Interviewer: The target is a MarR family winged helix-turn-helix transcriptional regulator from Motilimonas.

Target sequence: MAQRMLSHLIQRQHQLIDEKMSQLARARGCDMTLAQRTVFNLASQQIITLSELAQYLTISRQAVQKTVAVLVEKKWVKLVPHPDNRAAKVVIITEQGQMVRQQQQQVVREVELNLYQQLGEDKAKLLQQLLNEEWQIDNIG

Starting minibinder: MNAAEGRRALRAHLRRAAELEAAGDGGTPAEWKQLLDQVYRVIRILDSDDEDLRDRLNALRHRVLEKWAEAEERAR

The two are predicted to dock like this:
Amino acid sequence: MAQRMLSHLIQRQHQLIDEKMSQLARARGCDMTLAQRTVFNLASQQIITLSELAQYLTISRQAVQKTVAVLVEKKWVKLVPHPDNRAAKVVIITEQGQMVRQQQQQVVREVELNLYQQLGEDKAKLLQQLLNEEWQIDNIG
Amino acid sequence: MNAAEGRRALRAHLRRAAELEAAGDGGTPAEWKQLLDQVYRVIRILDSDDEDLRDRLNALRHRVLEKWAEAEERAR
């Protein structure tokens, strides 16, 4: 009732949704930390080296290596030489990692469907439209 | 390349990957690299917002890259 500000409402709902997605993912054995999920998702979308991951995430190469090592230990990713530059290592998603990715997608779809049912289709679509607009935040003050 | 052309290319490349996997030598590094380049080309030129198609092409790219790496190790 006290949280009428738009920025606070967005932050609160984001946090609640993330906590639910993490809970459901943990129950399915596919939960990841934010750092792990960010690396995993980037690697799934492109062939990417450890150096490129560090640049994209604006963190040290050492921090990337630490996160990737956990994912390798879980057998969700592996490091292979880049086929065009054997000195570089790229992160690939293993077959087991692809199964984990599909389970994460199922969690997202389950939450998404529930939100649509609660809000109703018209309100959910309007909210999506508004959030999908390009807000010119960098132009503020 | 539109989504229909992309799905046709995906099916063809999946068949090629299966052929290499079934081969007696499991496919040479050069054969897997050629397929990797073909899959990457489809991803690069695909002009479609079909997220499922893009996900499937990316999954194939990862599978082919993994097979290339395995073939490289066998060739040592």

Designer: All the structures and changes in binding here are computed, not measured.

Interviewer: How would you tag the L65Y variant: better, worse or a tie?

Designer: Worse, by prediction. The binder's Leu65, on helix 3, sits among the target's Ile47, Val80, Pro83 and Ile92. Tyrosine trades Val80 for Val90, while the binder's Lys33 and Leu36 lose their hold on the target's Pro83–Asp84 loop. The larger ring probably fits this hydrophobic patch poorly.

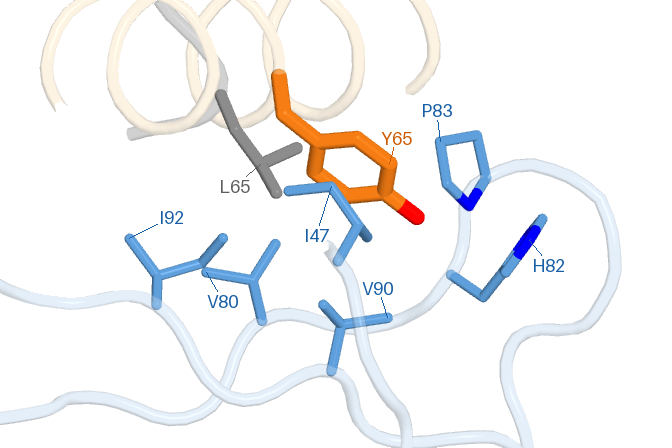
L65Y near the target's Ile47, Pro83 and Ile92, with the old side chain gray, the new one orange and target residues blue. Throughout, dashed lines are the polar contacts of just the one model drawn; the discussion ignores those that don't recur across predictions.

Interviewer: What does A69L do to binding?

Designer: It is predicted to weaken it greatly. Ala69, a turn further along helix 3, rests against the target's Val80. With leucine, the binder has no reliable placement, which suggests there is little spare room here.

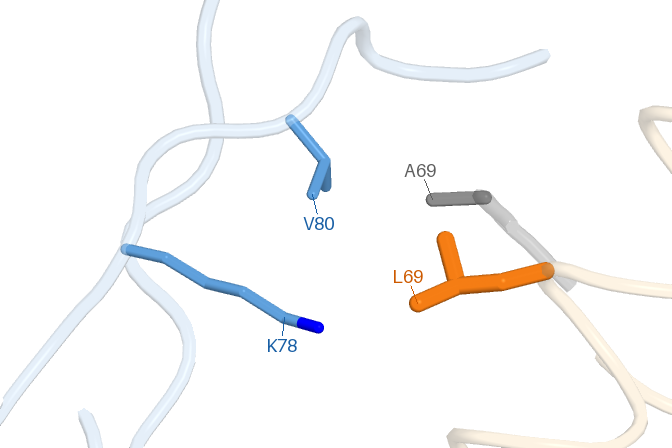
A69L beside the target's Lys78 and Val80.

Interviewer: Do L36F and N58Q together bring stronger binding?

Designer: Yes, stronger binding is predicted, and this variant becomes the template, the design that later replacements build on. On helix 2, Phe36 keeps leucine's contact with the target's Pro83 and also reaches Ile47. On helix 3, Gln58 touches the target's Gln45 as asparagine does, but adds a hydrogen bond to its backbone. The binder's Arg61 loses its bond to that backbone, while His62 gains one to the backbone of the target's Gln46. Neither replacement can take the credit alone.

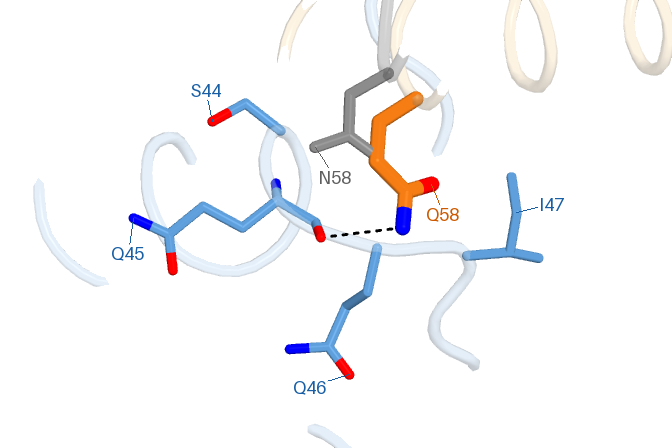
N58Q with the target's Ser44, Gln45, Gln46 and Ile47.

Interviewer: On this template, is L65Y better, worse or a tie?

Designer: Far worse in the prediction. Leu65 now touches the target's Val90 as well as its earlier partners, and the tyrosine variant cannot be placed with confidence. Both backgrounds point to a patch that suits leucine better than a bulky ring with a polar tip.

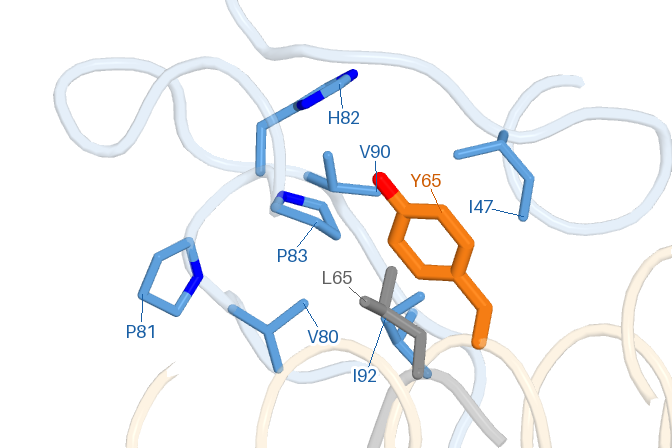
L65Y among the target's Ile47, Val80, Pro83, Val90 and Ile92.

Interviewer: How does Q58L affect binding?

Designer: Predicted binding holds steady, so the template stays. Leucine still lies against the target's Gln45, but cannot hydrogen-bond to its backbone. The binder's His62 also loses its bond to the target's Gln46, and both His62 and Leu65 slip off the target's Ile47. These losses appear to cost little.

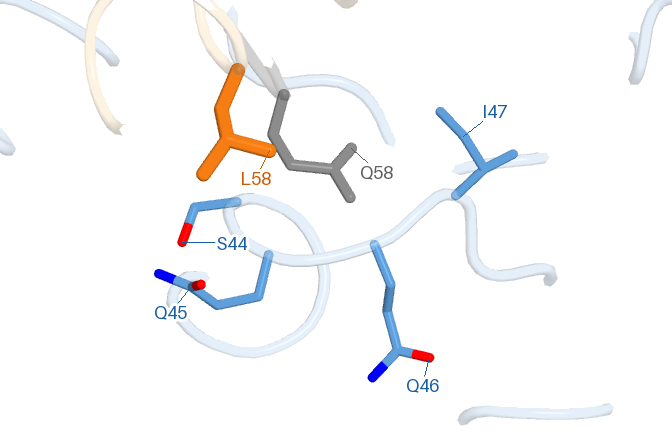
Q58L beside the target's Gln45 and its neighbors.

Interviewer: Does A69L give stronger binding than the current template?

Designer: No, predicted binding falls sharply. Alanine's contact with the target's Val80 again gives way to an uncertain complex. A methyl group presumably lets helix 3 lie close to that strand, where leucine would crowd it.

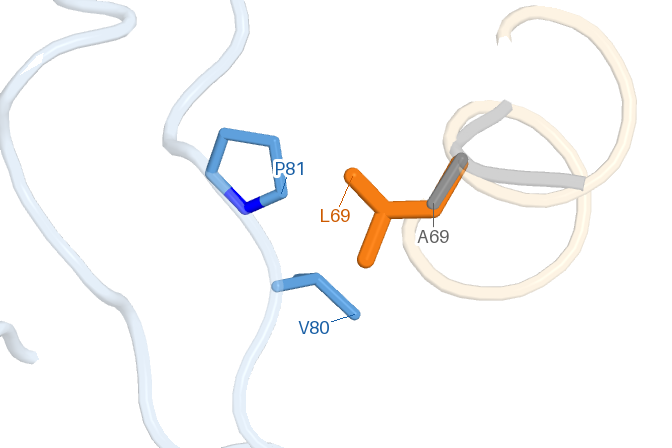
A69L near the target's Val80 and Pro81, with the variant laid onto the earlier design's pose.

Interviewer: Which tag does Q58E get?

Designer: A predicted tie, and Gln58 stays. Glutamate keeps contact with the target's Gln45 but lacks the amide that donates the hydrogen bond. Since leucine also ties, that bond seems dispensable.

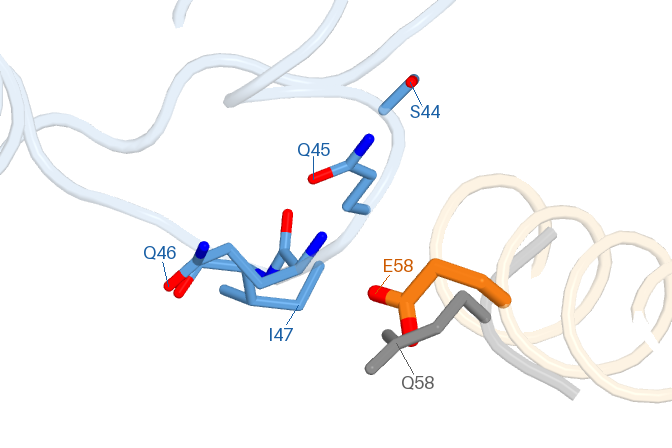
Q58E with the target's Ser44, Gln45, Gln46 and Ile47.

Interviewer: What happens to binding with D37N?

Designer: Nothing notable in the prediction, so it is not kept. The binder's Asp37, on helix 2, lies near the target's Asp84, another negative charge. Asparagine removes that pairing but makes no lasting contact of its own. Any repulsion is probably mild.

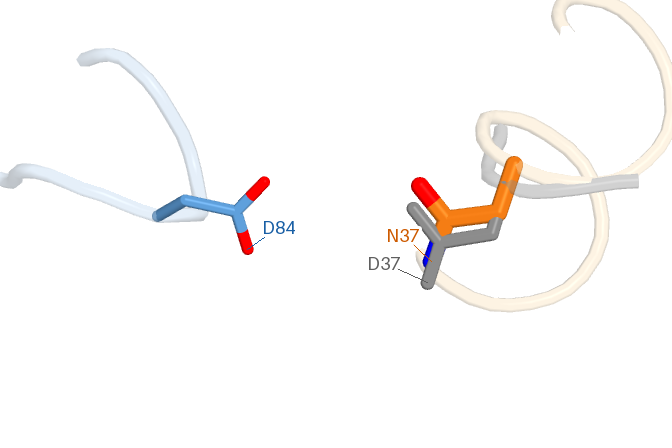
D37N near the target's Asp84.

Interviewer: Do D37Y and E72D together strengthen binding?

Designer: No, it is predicted to be much weaker. Tyr37 only grazes the target's Asp84. Late in helix 3, Asp72 keeps glutamate's salt bridge to the target's Arg86 and adds contact with Pro83. But the binder's Trp68 loses the target's Pro81 and Arg86, and the binder's Lys33 leaves Pro83. Disturbed packing along this loop may be the cost, though I can't assign it to either replacement.

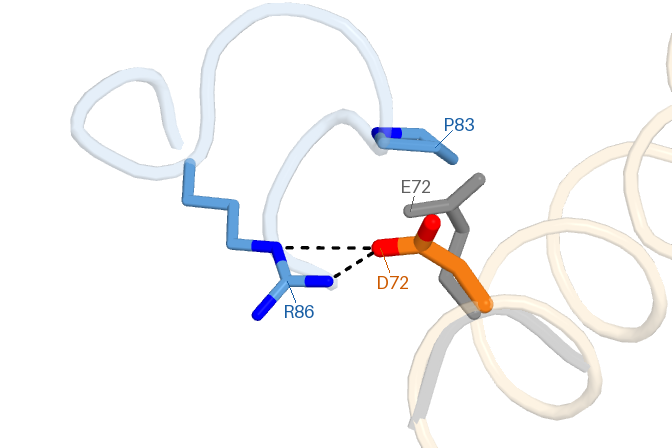
E72D with the target's Pro83 and Arg86, with the old binder laid onto the new pose.

Interviewer: Better, worse or a tie for W68F with E72F?

Designer: Far worse, as modelled. In the template, Trp68 on helix 3 covers the target's Pro81, Pro83 and Arg86, and Glu72 pairs with that arginine. The variant shrinks one ring, swaps a charge for another ring, and has no dependable binding position. Either replacement could be responsible.

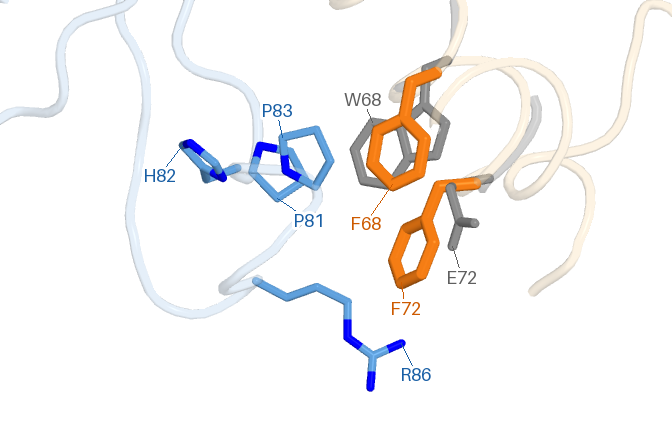
W68F and E72F beside the target's Pro81, His82, Pro83 and Arg86.

Interviewer: What do K33G and E72D do together?

Designer: They greatly weaken predicted binding, leaving the complex poorly defined. Lys33, on helix 2, touches the target's Pro83 and forms a salt bridge with Asp84. Glycine can do neither, while aspartate shortens the side chain facing the target's Arg86. Both residues also favor helices less than those they replace. E72D appears in two poor variants, but always with a partner, so its own effect is unresolved.

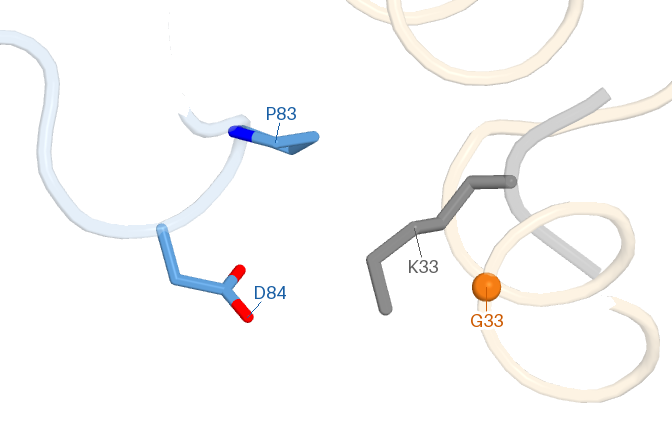
K33G near the target's Pro83 and Asp84.

Interviewer: Does E72A bind more strongly than the template?

Designer: Yes, by prediction, and it becomes the new template. Alanine gives up the salt bridge to the target's Arg86 and only brushes Pro83. The binder's Glu73 pairs with Arg86 instead, Trp68 gains the target's Asp84, and Ala69 meets Pro83. On helix 2, Lys33 loses Pro83 and Asp84, and Phe36 loses Pro83. I infer that a small, helix-friendly residue lets helix 3 settle better against the loop.

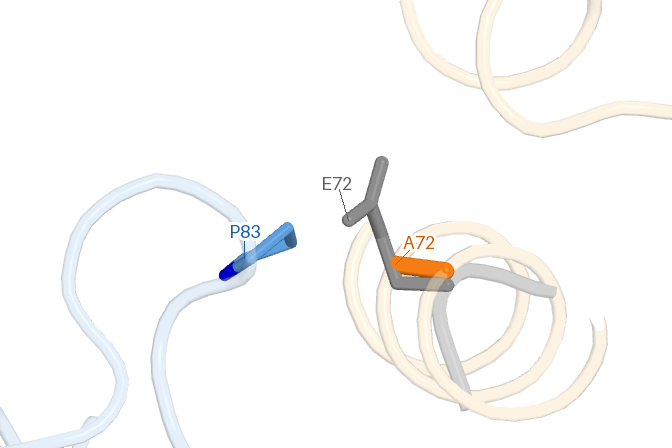
E72A beside the target's Pro83, with the old binder laid onto the new pose.

Interviewer: How would you tag L65I?

Designer: Worse, by prediction. Isoleucine keeps the target's Ile47 and Pro83 but loses leucine's contact with Ile92, and the binder's Trp68 comes away from the target's His82. Isoleucine is the same size but branches nearer the backbone, so together with the tyrosine results, this suggests that shape matters as well as hydrophobicity.

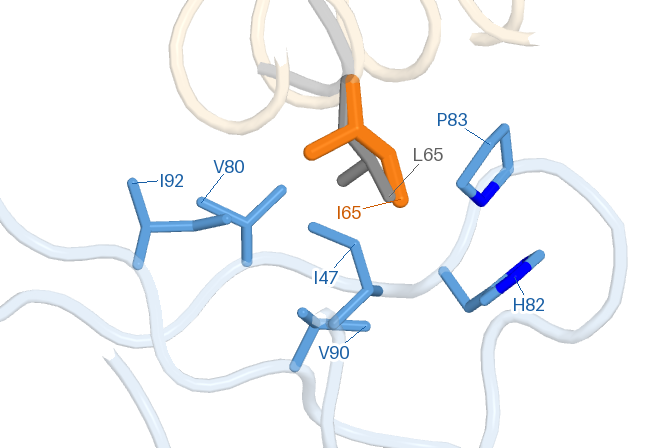
L65I among the target's Ile47, Pro83, Ile92 and nearby residues.

Interviewer: What is the effect of E66W?

Designer: A large drop in predicted binding. Glu66, on helix 3, lies against the target's Lys78 and forms a salt bridge with it. With tryptophan, no trustworthy arrangement emerges. Losing the charge, adding the bulk, or both could explain that.

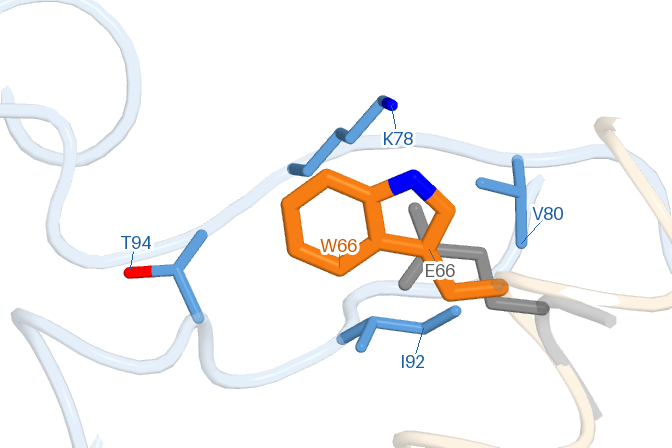
E66W near the target's Lys78, Val80, Ile92 and Thr94.

Interviewer: Does W68V bring stronger binding?

Designer: No, the prediction is far weaker. Trp68 now spans the target's His82, Pro83 and Asp84, whereas valine keeps no stable contact. The binder's Ala69 loses Pro83, and its Glu73 loses the target's Arg86. The binder's Lys33 returns to the loop and Leu65 regains the target's Val80, but that does not compensate. The broad indole ring seems to anchor this end of the helix.

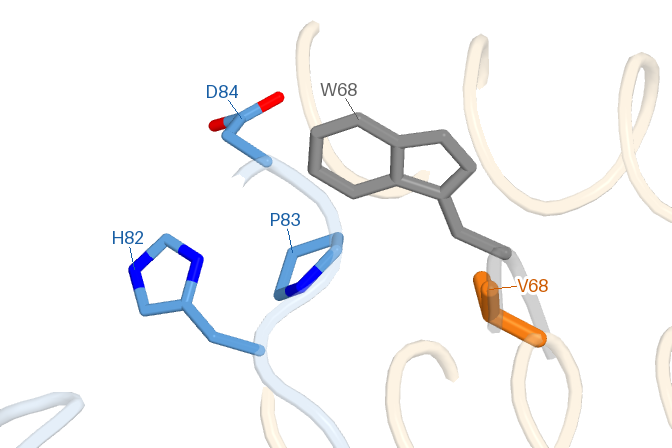
W68V beside the target's His82, Pro83 and Asp84.

Interviewer: Is A59Y better, worse or a tie?

Designer: Better, by prediction, so it joins the template. Ala59, early in helix 3, touches only the target's Gln98. Tyrosine keeps that contact and extends to Glu95 on the same target helix. The binder's Asp55 also moves its hydrogen bond from the target's Gln105 to Gln98. There appears to be room here for a ring to cover more surface, with a hydroxyl that suits the polar surroundings.

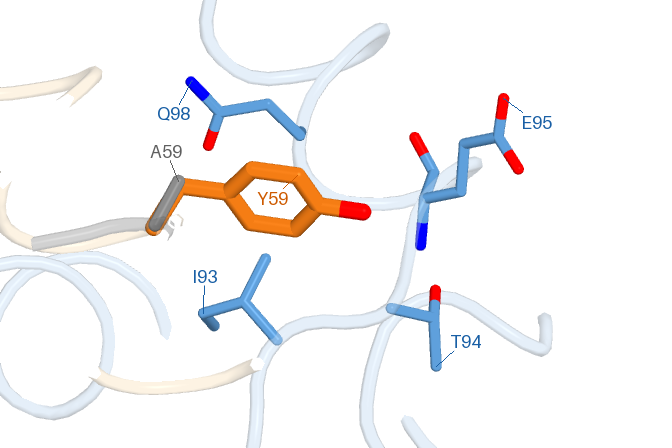
A59Y with the target's Ile93, Thr94, Glu95 and Gln98.

Interviewer: What does H62N do to binding?

Designer: It is predicted to weaken it, so histidine stays. His62, in the middle of helix 3, hydrogen-bonds to the backbone of the target's Ala43, Gln46 and Ile93 and nestles against Ile47, Ile92 and Ile93. Asparagine retains only the Ala43 bond and the Ile92 contact. The binder's Gln58 loses its hydrogen bond and Tyr59 leaves the target's Glu95, although the binder's Arg61 bonds to the target's Gln45 again. The smaller amide apparently cannot match the ring's combination of polar reach and packing.

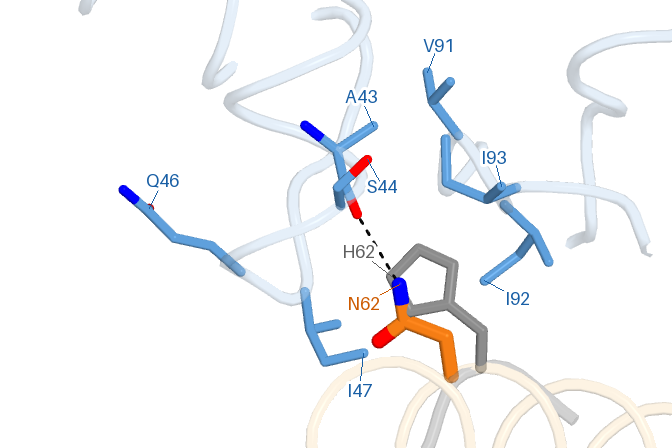
H62N among the target's Ala43, Gln46, Ile47, Ile92 and Ile93.

Interviewer: Which design comes out best overall?

Designer: The one carrying L36F, N58Q, A59Y and E72A. It is predicted to bind far better than the starting design, and its modelled interface is a confident one.

Final sequence: MNAAEGRRALRAHLRRAAELEAAGDGGTPAEWKQLFDQVYRVIRILDSDDEDLRDRLQYLRHRVLEKWAEAAERAR

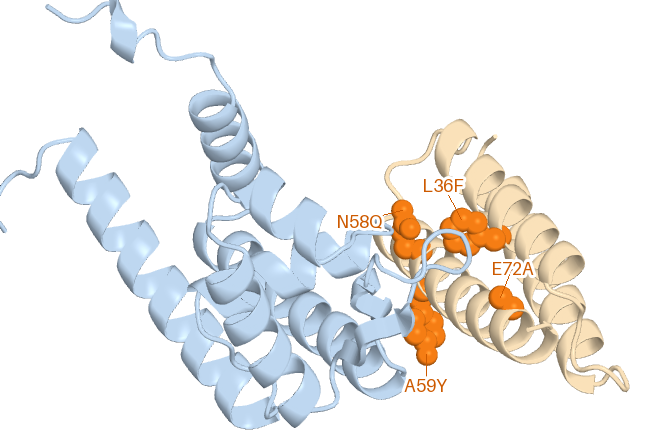
The whole final complex, with the target pale blue, the binder pale orange and side chains that differ from the start as orange spheres.

Interviewer: What does this target want from a binder?

Designer: The predictions favor an interface carried mainly by helix 3. At its center, they favor histidine at 62 to meet the target's exposed backbone, leucine at 65 for the Ile47–Pro83 patch, and the large ring of Trp68 across the target's His82–Asp84 loop. Glu66 supplies a charge opposite the target's Lys78, and Asp55 pairs with the target's Arg101, though no variant tests Asp55.

Tyrosine is favored at binder position 59, facing the target's Glu95 and Gln98, and alanine at 69 and 72, near the target's Pro83. Phe36 reaches the target's Ile47, but its benefit is seen only alongside Gln58. Position 58 accepts glutamine, leucine or glutamate about equally, and 37 accepts aspartate or asparagine.

The predictions argue against tyrosine or isoleucine at 65, added bulk at 69, tryptophan at 66, and smaller side chains at 62 or 68. They also suggest that a salt bridge need not be preserved for its own sake, since giving up the one at 72 improves predicted binding.